Side-chain substitutions in a minibinder against a Caldanaerobius MazG domain protein

Our target is a MazG nucleotide pyrophosphohydrolase domain-containing protein from Caldanaerobius, or possibly one domain of it, with this sequence: MIKEMEERIDRLLIDKGFKKEWDMIYTSLSRDWGEQFAMKVLKFYLMALITSEIGEYINAVKKGLGAQEEQEEWADIFIRLMNIPILDRFDAQKAVEGKMDKNEKRPYMYGTPQEGKR

Our starting design is a minibinder of 80 residues: NLSIEERIEVYDLLVDASEIFLDVVDPDDPDPEALKELMDGMMKLAAAAKRGDPEETEKAAKELEEVIEKEAKKKKEKEQ

Predicted starting complex, target first:
Amino acid sequence: MIKEMEERIDRLLIDKGFKKEWDMIYTSLSRDWGEQFAMKVLKFYLMALITSEIGEYINAVKKGLGAQEEQEEWADIFIRLMNIPILDRFDAQKAVEGKMDKNEKRPYMYGTPQEGKR
Amino acid sequence: NLSIEERIEVYDLLVDASEIFLDVVDPDDPDPEALKELMDGMMKLAAAAKRGDPEETEKAAKELEEVIEKEAKKKKEKEQ
């Protein structure tokens, strides 16, 4: 489900040249500024794009553009969010499931994972 | 503590910084010093706002605004 969508989004990023763009930025920066700096820039780049998609969603709600437009803008947010695990090469589904497991173990009233520790 | 209005102003400034960041990141010719200044400024502002110190936040905001203005001016000059 998340994994299947991630694979589909990964294909899109390849076909539309986004991964080539990331590689160009990474190569240009990492040579003289190091790999960690280059990766930080790419993560900030993706976060800036996500912020832009959130803005489009807010605009659709504010202007009352209708349910179809709002859903499309929300989908753009989700698709951009999935770029991060693809860039950073981590398992998005495992990360979300792991966090859900922690949230489900919280005490009813306010608990945090620390309050639930044994 | 930051007021709601001050928090909104911080958010608006971080959005402005993100928009300039998108302009500065150029696959053919990224400007690493500008990118570092923007990232450092955004991180400093976010940290100050999280701590809730109005004076620290205002100082960080002014520093970030200066970086944004500098980079916006450079963009306009390149477009001519």
């Amino acid at each position: 489900m998340i994994k299947e969508m991630e694979e589909r989004i990964d294909r899109l990023l390849i076909d539309k040249g986004f991964k080539k763009e990331w590689d160009m930025i990474y190569t240009s920066l990492s040579r003289d500024w190091g790999e960690q700096f280059a990766m930080k820039v790419l993560k900030f780049y993706l976060m800036a794009l996500i912020t832009s998609e959130i803005g489009e969603y807010i605009n659709a709600v504010k202007k009352g553009l209708g349910a179809q437009e709002e859903q499309e803008e929300w989908a753009d947010i989700f698709i951009r969010l999935m770029n991060i695990p693809i860039l950073d090469r981590f398992d998005a589904q495992k990360a979300v499931e792991g966090k859900m497991d922690k949230n489900e173990k919280r005490p009813y009233m306010y608990g945090t994972p620390q309050e639930g520790k044994r | 503590n930051l007021s709601i209005e001050e928090r909104i102003e911080v958010y608006d400034l971080l959005v402005d910084a993100s928009e300039i960041f998108l302009d500065v990141v150029d696959p053919d010719d990224p400007d690493p010093e500008a990118l570092k200044e923007l990232m450092d400024g955004m991180m400093k502002l976010a940290a100050a706002a999280k701590r809730g110190d109005p004076e620290e936040t205002e100082k960080a905001a002014k520093e970030l605004e200066e970086v944004i203005e500098k980079e916006a001016k450079k963009k306009k000059e390149k477009e001519q």

Let's look at the site. It is a helical, largely hydrophobic surface, and the binder meets it with two helices and the loop between them. From helix 1, binder S18, F21 and L22 cover target V41, F44, Y45, A48 and L49. In the loop, binder V25, P27 and P30 lie along the target from E21 to L29. From helix 2, binder P32, E33, L35 and K36 gather around target L29, W33, F37 and V41, while binder M39, M42 and M43 converge on target F44.

Every structure and binding effect I describe is computed, and none is measured. Each mutant is made from, and compared with, the best design so far, which I call the working design.

1. We begin with R7G, in helix 1. With this substitution installed, the mutant is predicted to be an equivalent binder. Neither the arginine nor the glycine keeps up any contact with the target, so removing the long, charged side chain appears to take nothing from the interface. The starting sequence remains our working design.

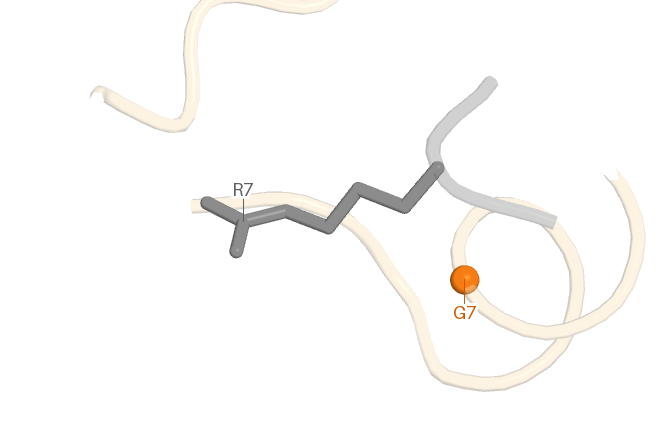
Binder R7G, with no target residue near enough to draw; in the close-ups, old side chains are gray, new ones orange and target residues blue. Each close-up shows one of several predicted models, with close polar atoms joined by dashes; only those that persist from model to model count as bonds in the text.

2. Next we pair F21L in helix 1 with P30R in the loop. Relative to the working design, they make the predicted interaction far weaker. Binder F21 sits against target V41, F44 and Y45, and binder P30 against target S28 and L29. The mutant cannot be placed reliably. Leucine may fill the ring's space poorly, or arginine may suit the loop badly, but we cannot separate the two.

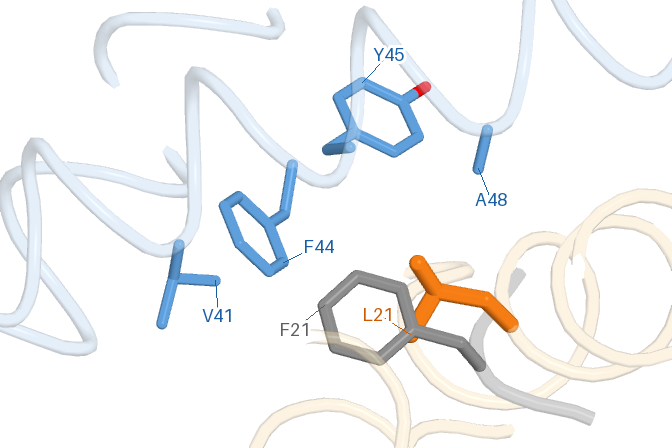
Binder F21L beside target V41, F44, Y45 and A48.

3. Now take P32Y, near the start of helix 2. Predicted binding after this substitution is greatly reduced. The compact proline nestles among target L29, W33 and F37, whereas the tyrosine mutant has no dependable bound structure. My inference is that a large ring is hard to fit where the target already supplies two of its own.

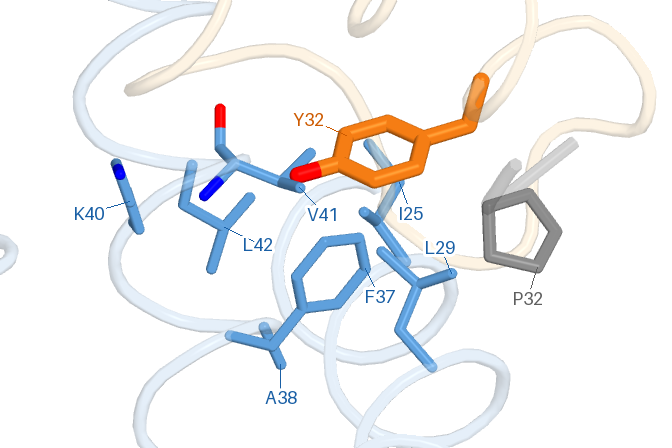
Binder P32Y, laid onto the earlier design's pose, with target residues including L29, F37 and V41.

4. With P27M installed in the loop, we get a binder that is predicted to be inferior. The proline rests on target E21, M24 and I25, and where methionine would go is uncertain. Because proline restricts the backbone, replacing it may loosen the loop as well as alter the fit.

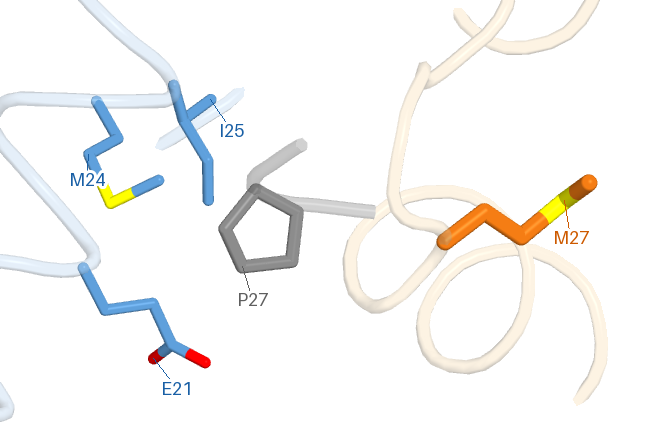
Binder P27M, overlaid on the earlier design's pose, near target E21, M24 and I25.

5. We move to M39Y, in helix 2. Compared with the working design, it makes the modelled interaction much weaker. Binder M39 reaches in among target F37, K40, V41 and F44, and with tyrosine there is no trustworthy pose to inspect. A flexible, nonpolar chain can plausibly follow this surface in a way that a rigid ring cannot.

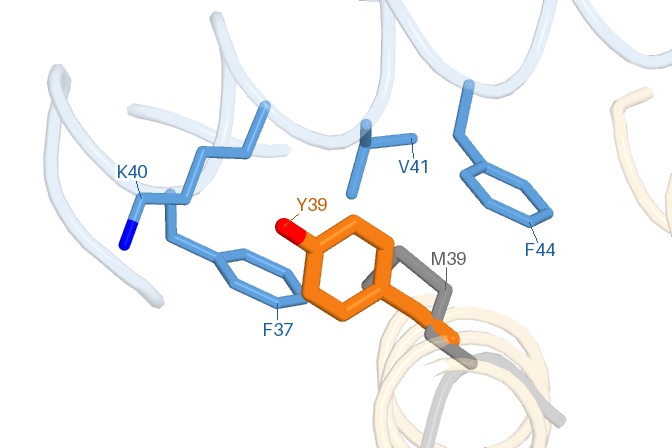
Binder M39Y among target F37, K40, V41 and F44.

6. This mutant combines S18V in helix 1 with V25A in the loop. Binding is expected to fall. Binder S18 lies against target A48, and binder V25 spans target I25 and Y45; the new contacts are unresolved. One substitution adds branched bulk and the other removes hydrophobic surface, so crowding, lost packing or both could be responsible.

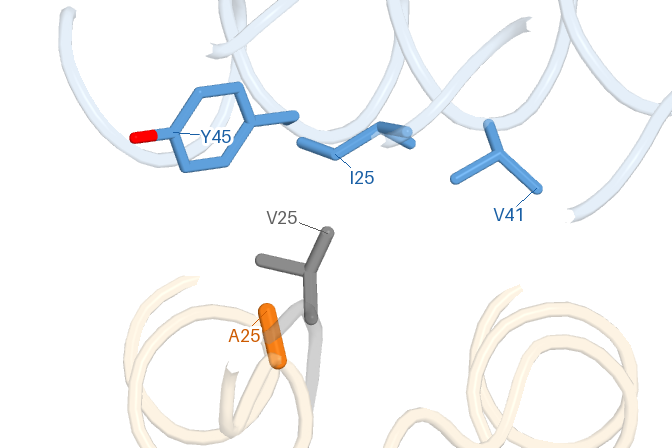
Binder V25A, superimposed on the earlier design's pose, with target I25, V41 and Y45.

7. Put M43R into helix 2, and the prediction is a far inferior binder. The methionine leans on target F44, while the arginine mutant finds no well-defined position. Notice that target K40 is one helical turn from F44. Bringing another positive charge close to that lysine is a plausible source of the penalty.

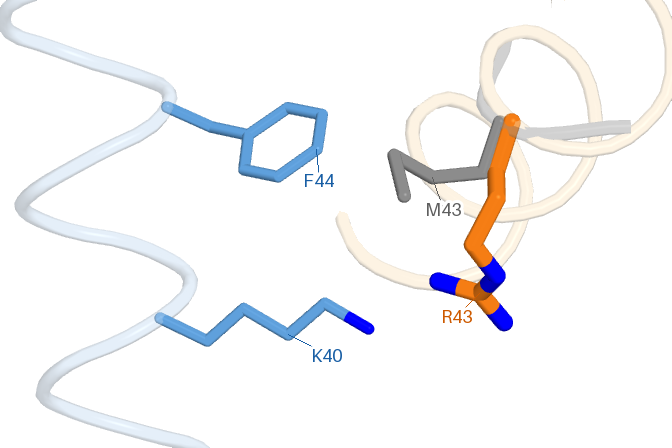
Binder M43R, laid onto the earlier design's pose, beside target K40 and F44.

8. Back in the loop, D28F makes the predicted interaction neither stronger nor weaker. The aspartate only grazes target M24, whereas phenylalanine settles against it, and elsewhere binder Y11 picks up target I58. So added contacts need not bring a gain, and we leave the working design as it is.

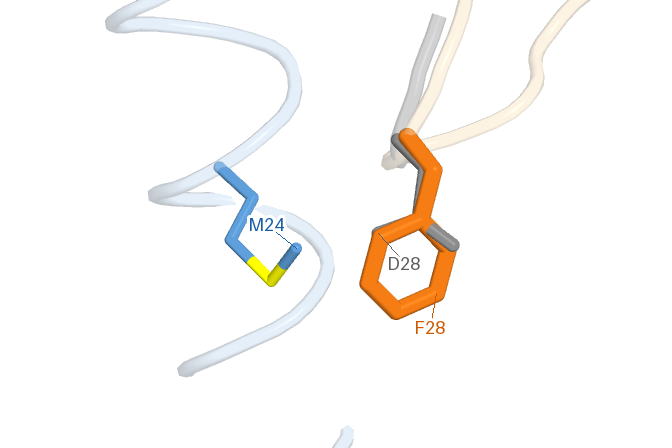
Binder D28F next to target M24.

9. What about F21W, in helix 1? Computed binding drops sharply. Phenylalanine fits against target V41, F44 and Y45, but the tryptophan mutant cannot be positioned with any certainty. This time position 21 changes alone, so we learn that being aromatic is not enough. The larger indole probably exceeds the space available.

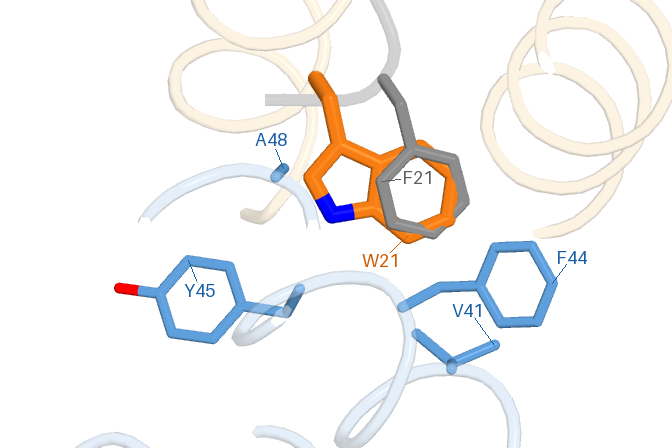
Binder F21W with target V41, F44, Y45 and A48.

10. With E33T in helix 2, the binder is expected to perform about as well as before. Glutamate lies along target W33, and the shorter threonine hardly reaches it. That contact seems to contribute little, in contrast to what we see next door at binder P32. We keep E33.

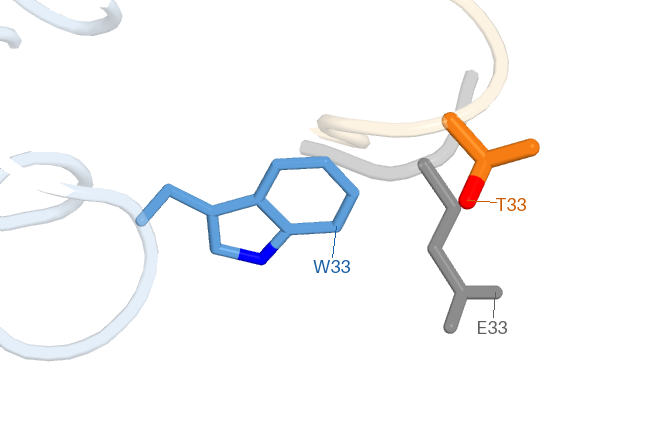
Binder E33T beside target W33.

11. At the binder's N terminus, N1G leaves the modelled interaction about as strong as that of the working design. Neither residue has a lasting contact with the target, which fits a position that plays little part in the interface. The substitution is not carried forward.

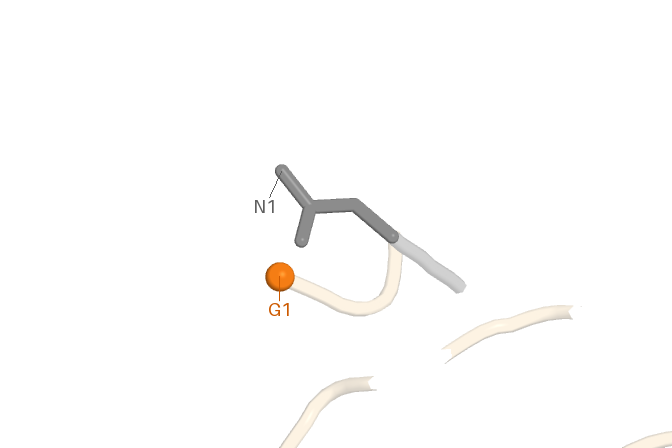
Binder N1G, with no target residue close enough to be shown.

12. We return to the loop for D28L. Predicted binding is essentially unchanged. Leucine makes fuller contact with target M24 than aspartate does, just as phenylalanine does. With two different hydrophobic residues giving the same answer, covering M24 from this position seems to offer little, and D28 stays.

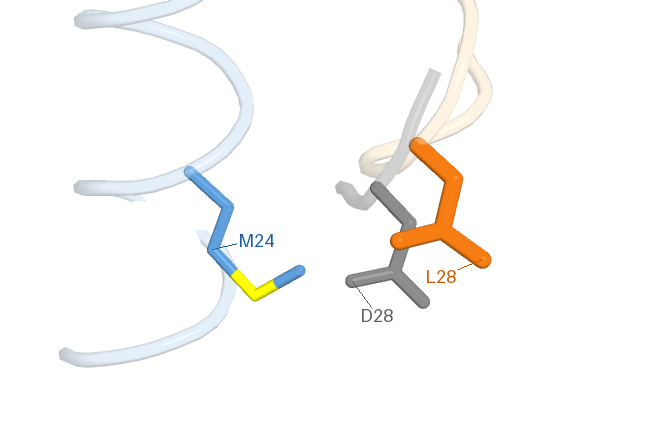
Binder D28L alongside target M24.

13. With M39S in helix 2, the model gives us an inferior binder. We cannot read the new contacts, but serine is short and polar, and is unlikely to replace methionine's reach across target F37, K40, V41 and F44. Taken with M39Y, this suggests a space that needs filling with a side chain of the appropriate shape.

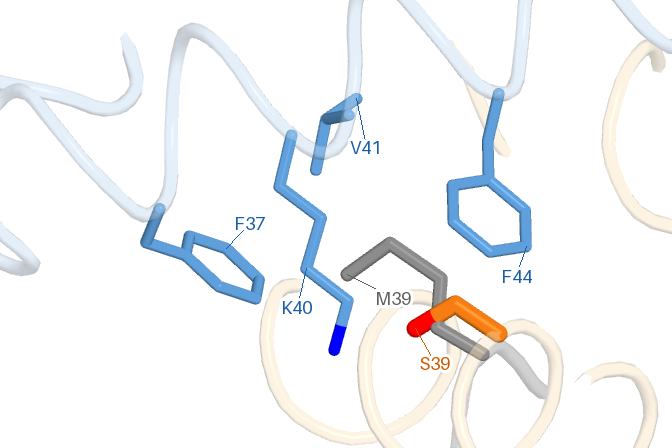
Binder M39S facing target F37, K40, V41 and F44.

14. Here F21Y in helix 1 comes with P27L in the loop. Together they make the computed interaction far weaker. Binder F21 contacts target V41, F44 and Y45, and binder P27 contacts target E21, M24 and I25; the mutant's placement is unreliable. Burying a hydroxyl could be costly, as could freeing the loop. Both positions are sensitive when changed alone, so either may contribute.

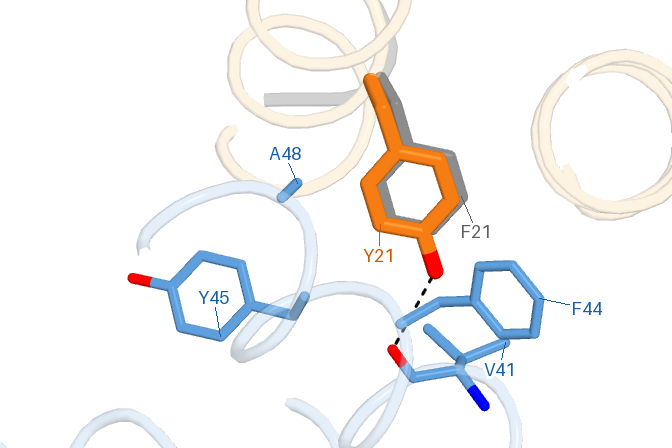
Binder F21Y near target V41, F44, Y45 and A48.

15. Now consider L35F with M39Q, both in helix 2. Binding after this pair is predicted to be much reduced. Binder L35 touches target L29 and V41, and binder M39 covers the adjoining patch from target F37 to F44. No convincing complex emerges for the mutant. Extra bulk at 35 and a polar amide at 39 are both reasonable suspects, though neither is tested alone.

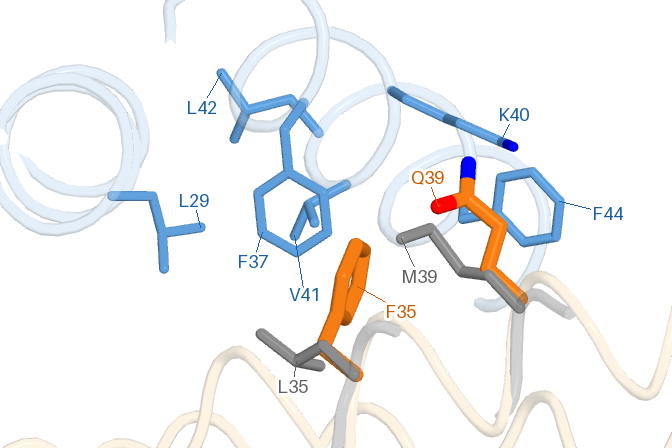
Binder L35F and M39Q, overlaid on the earlier design's pose, with target L29, F37, K40, V41, L42 and F44.

16. With M43E installed in helix 2, the mutant is predicted to be a superior binder. Glutamate keeps methionine's contact with target F44 and adds a salt bridge to target K40. Recall that arginine here goes strongly the other way. Opposite charges giving opposite outcomes suggest that this position responds to the target's lysine. M43E enters the working design.

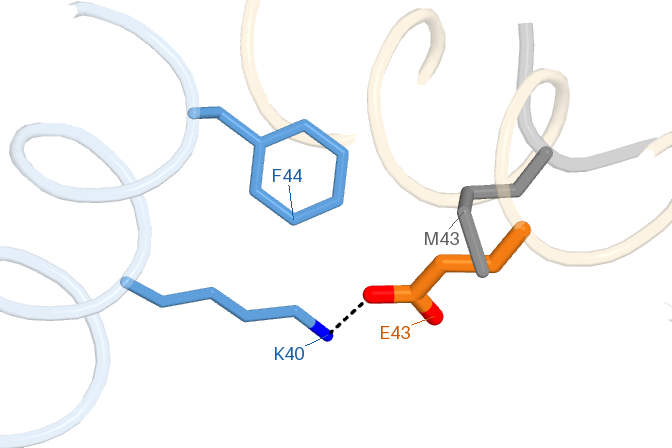
Binder M43E with target K40 and F44.

17. On that background we make V15A in helix 1 and P30M in the loop. Relative to the working design, they strengthen the predicted interaction. Valine rests on target T51, which alanine only brushes, and binder Y11 now meets T51. Methionine keeps proline's contact with target L29 and trades target S28 for I25, which binder P27 gives up. Better hydrophobic coverage by the loop could explain the gain, as could more room beside helix 1. We cannot assign the credit, and both go forward.

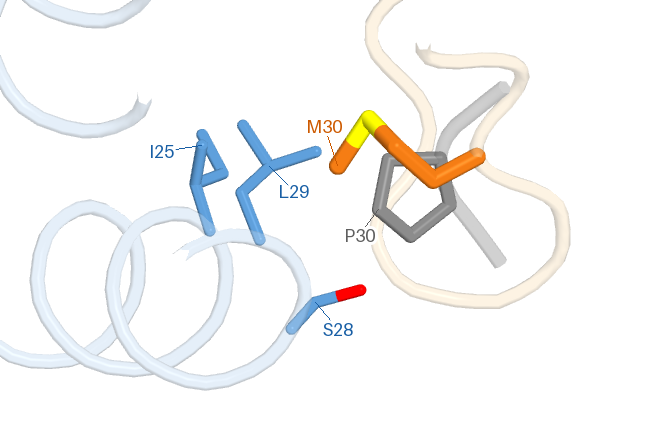
Binder P30M beside target I25, S28 and L29.

18. We turn to L14W, in helix 1. Modelled binding after this substitution is improved. Leucine has no consistent contact with the target, whereas tryptophan both lies against target T51 and forms a hydrogen bond to it. Indole offers longer reach, a broad face and an NH donor, which plausibly suit a threonine bearing both a methyl and a hydroxyl. L14W joins the working design.

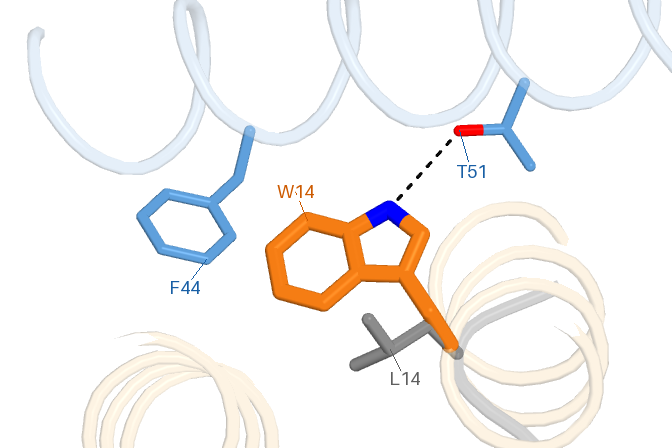
Binder L14W near target F44 and T51.

19. With M39L in helix 2, we have a binder that is predicted to be inferior. Leucine touches the same target residues as methionine: F37, K40, V41 and F44. Elsewhere, binder W14 gains target F44, and binder P32 loses target F37. These contacts do not clearly explain the result, although the branched chain may shift the fit. We retain M39.

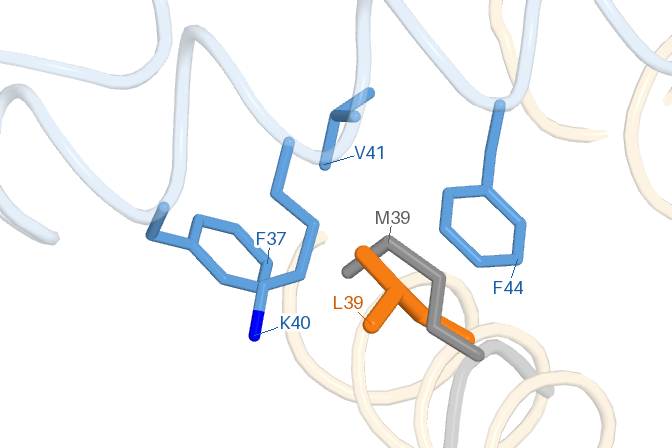
Binder M39L among target F37, K40, V41 and F44.

The best design overall is therefore mutant 18, which carries L14W, V15A, P30M and M43E. It is predicted to bind far better than the starting design, and its interface is modelled with confidence.

Here is its sequence: NLSIEERIEVYDLWADASEIFLDVVDPDDMDPEALKELMDGMEKLAAAAKRGDPEETEKAAKELEEVIEKEAKKKKEKEQ

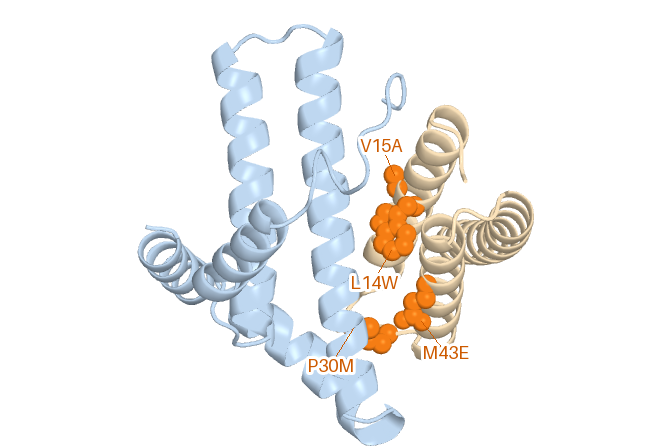
The whole final complex, with the target pale blue, the binder pale orange and the side chains that differ from the start as orange spheres.

So what does this target want from a binder? The predictions favor a closely fitted hydrophobic center over target F37, V41, F44 and Y45. That means phenylalanine at binder position 21, compact proline at 32, and flexible methionine at 39, where tyrosine, serine and even leucine all fare worse. They also favor keeping proline at 27 in the loop. Binder L22, V25, L35 and M42 complete the nonpolar surface, although none is tested on its own.

Around that center, the predictions favor side chains that complement the target's polar groups: glutamate at binder position 43 for target K40, and tryptophan at binder position 14 for target T51. A small residue at binder position 15 and methionine at 30 are favored as a pair.

They argue against a positive charge at binder position 43, and against larger rings at 21, 32 or 39. And they show little to gain from adding hydrophobic bulk at 28, or from trimming the side chains at 1, 7 and 33.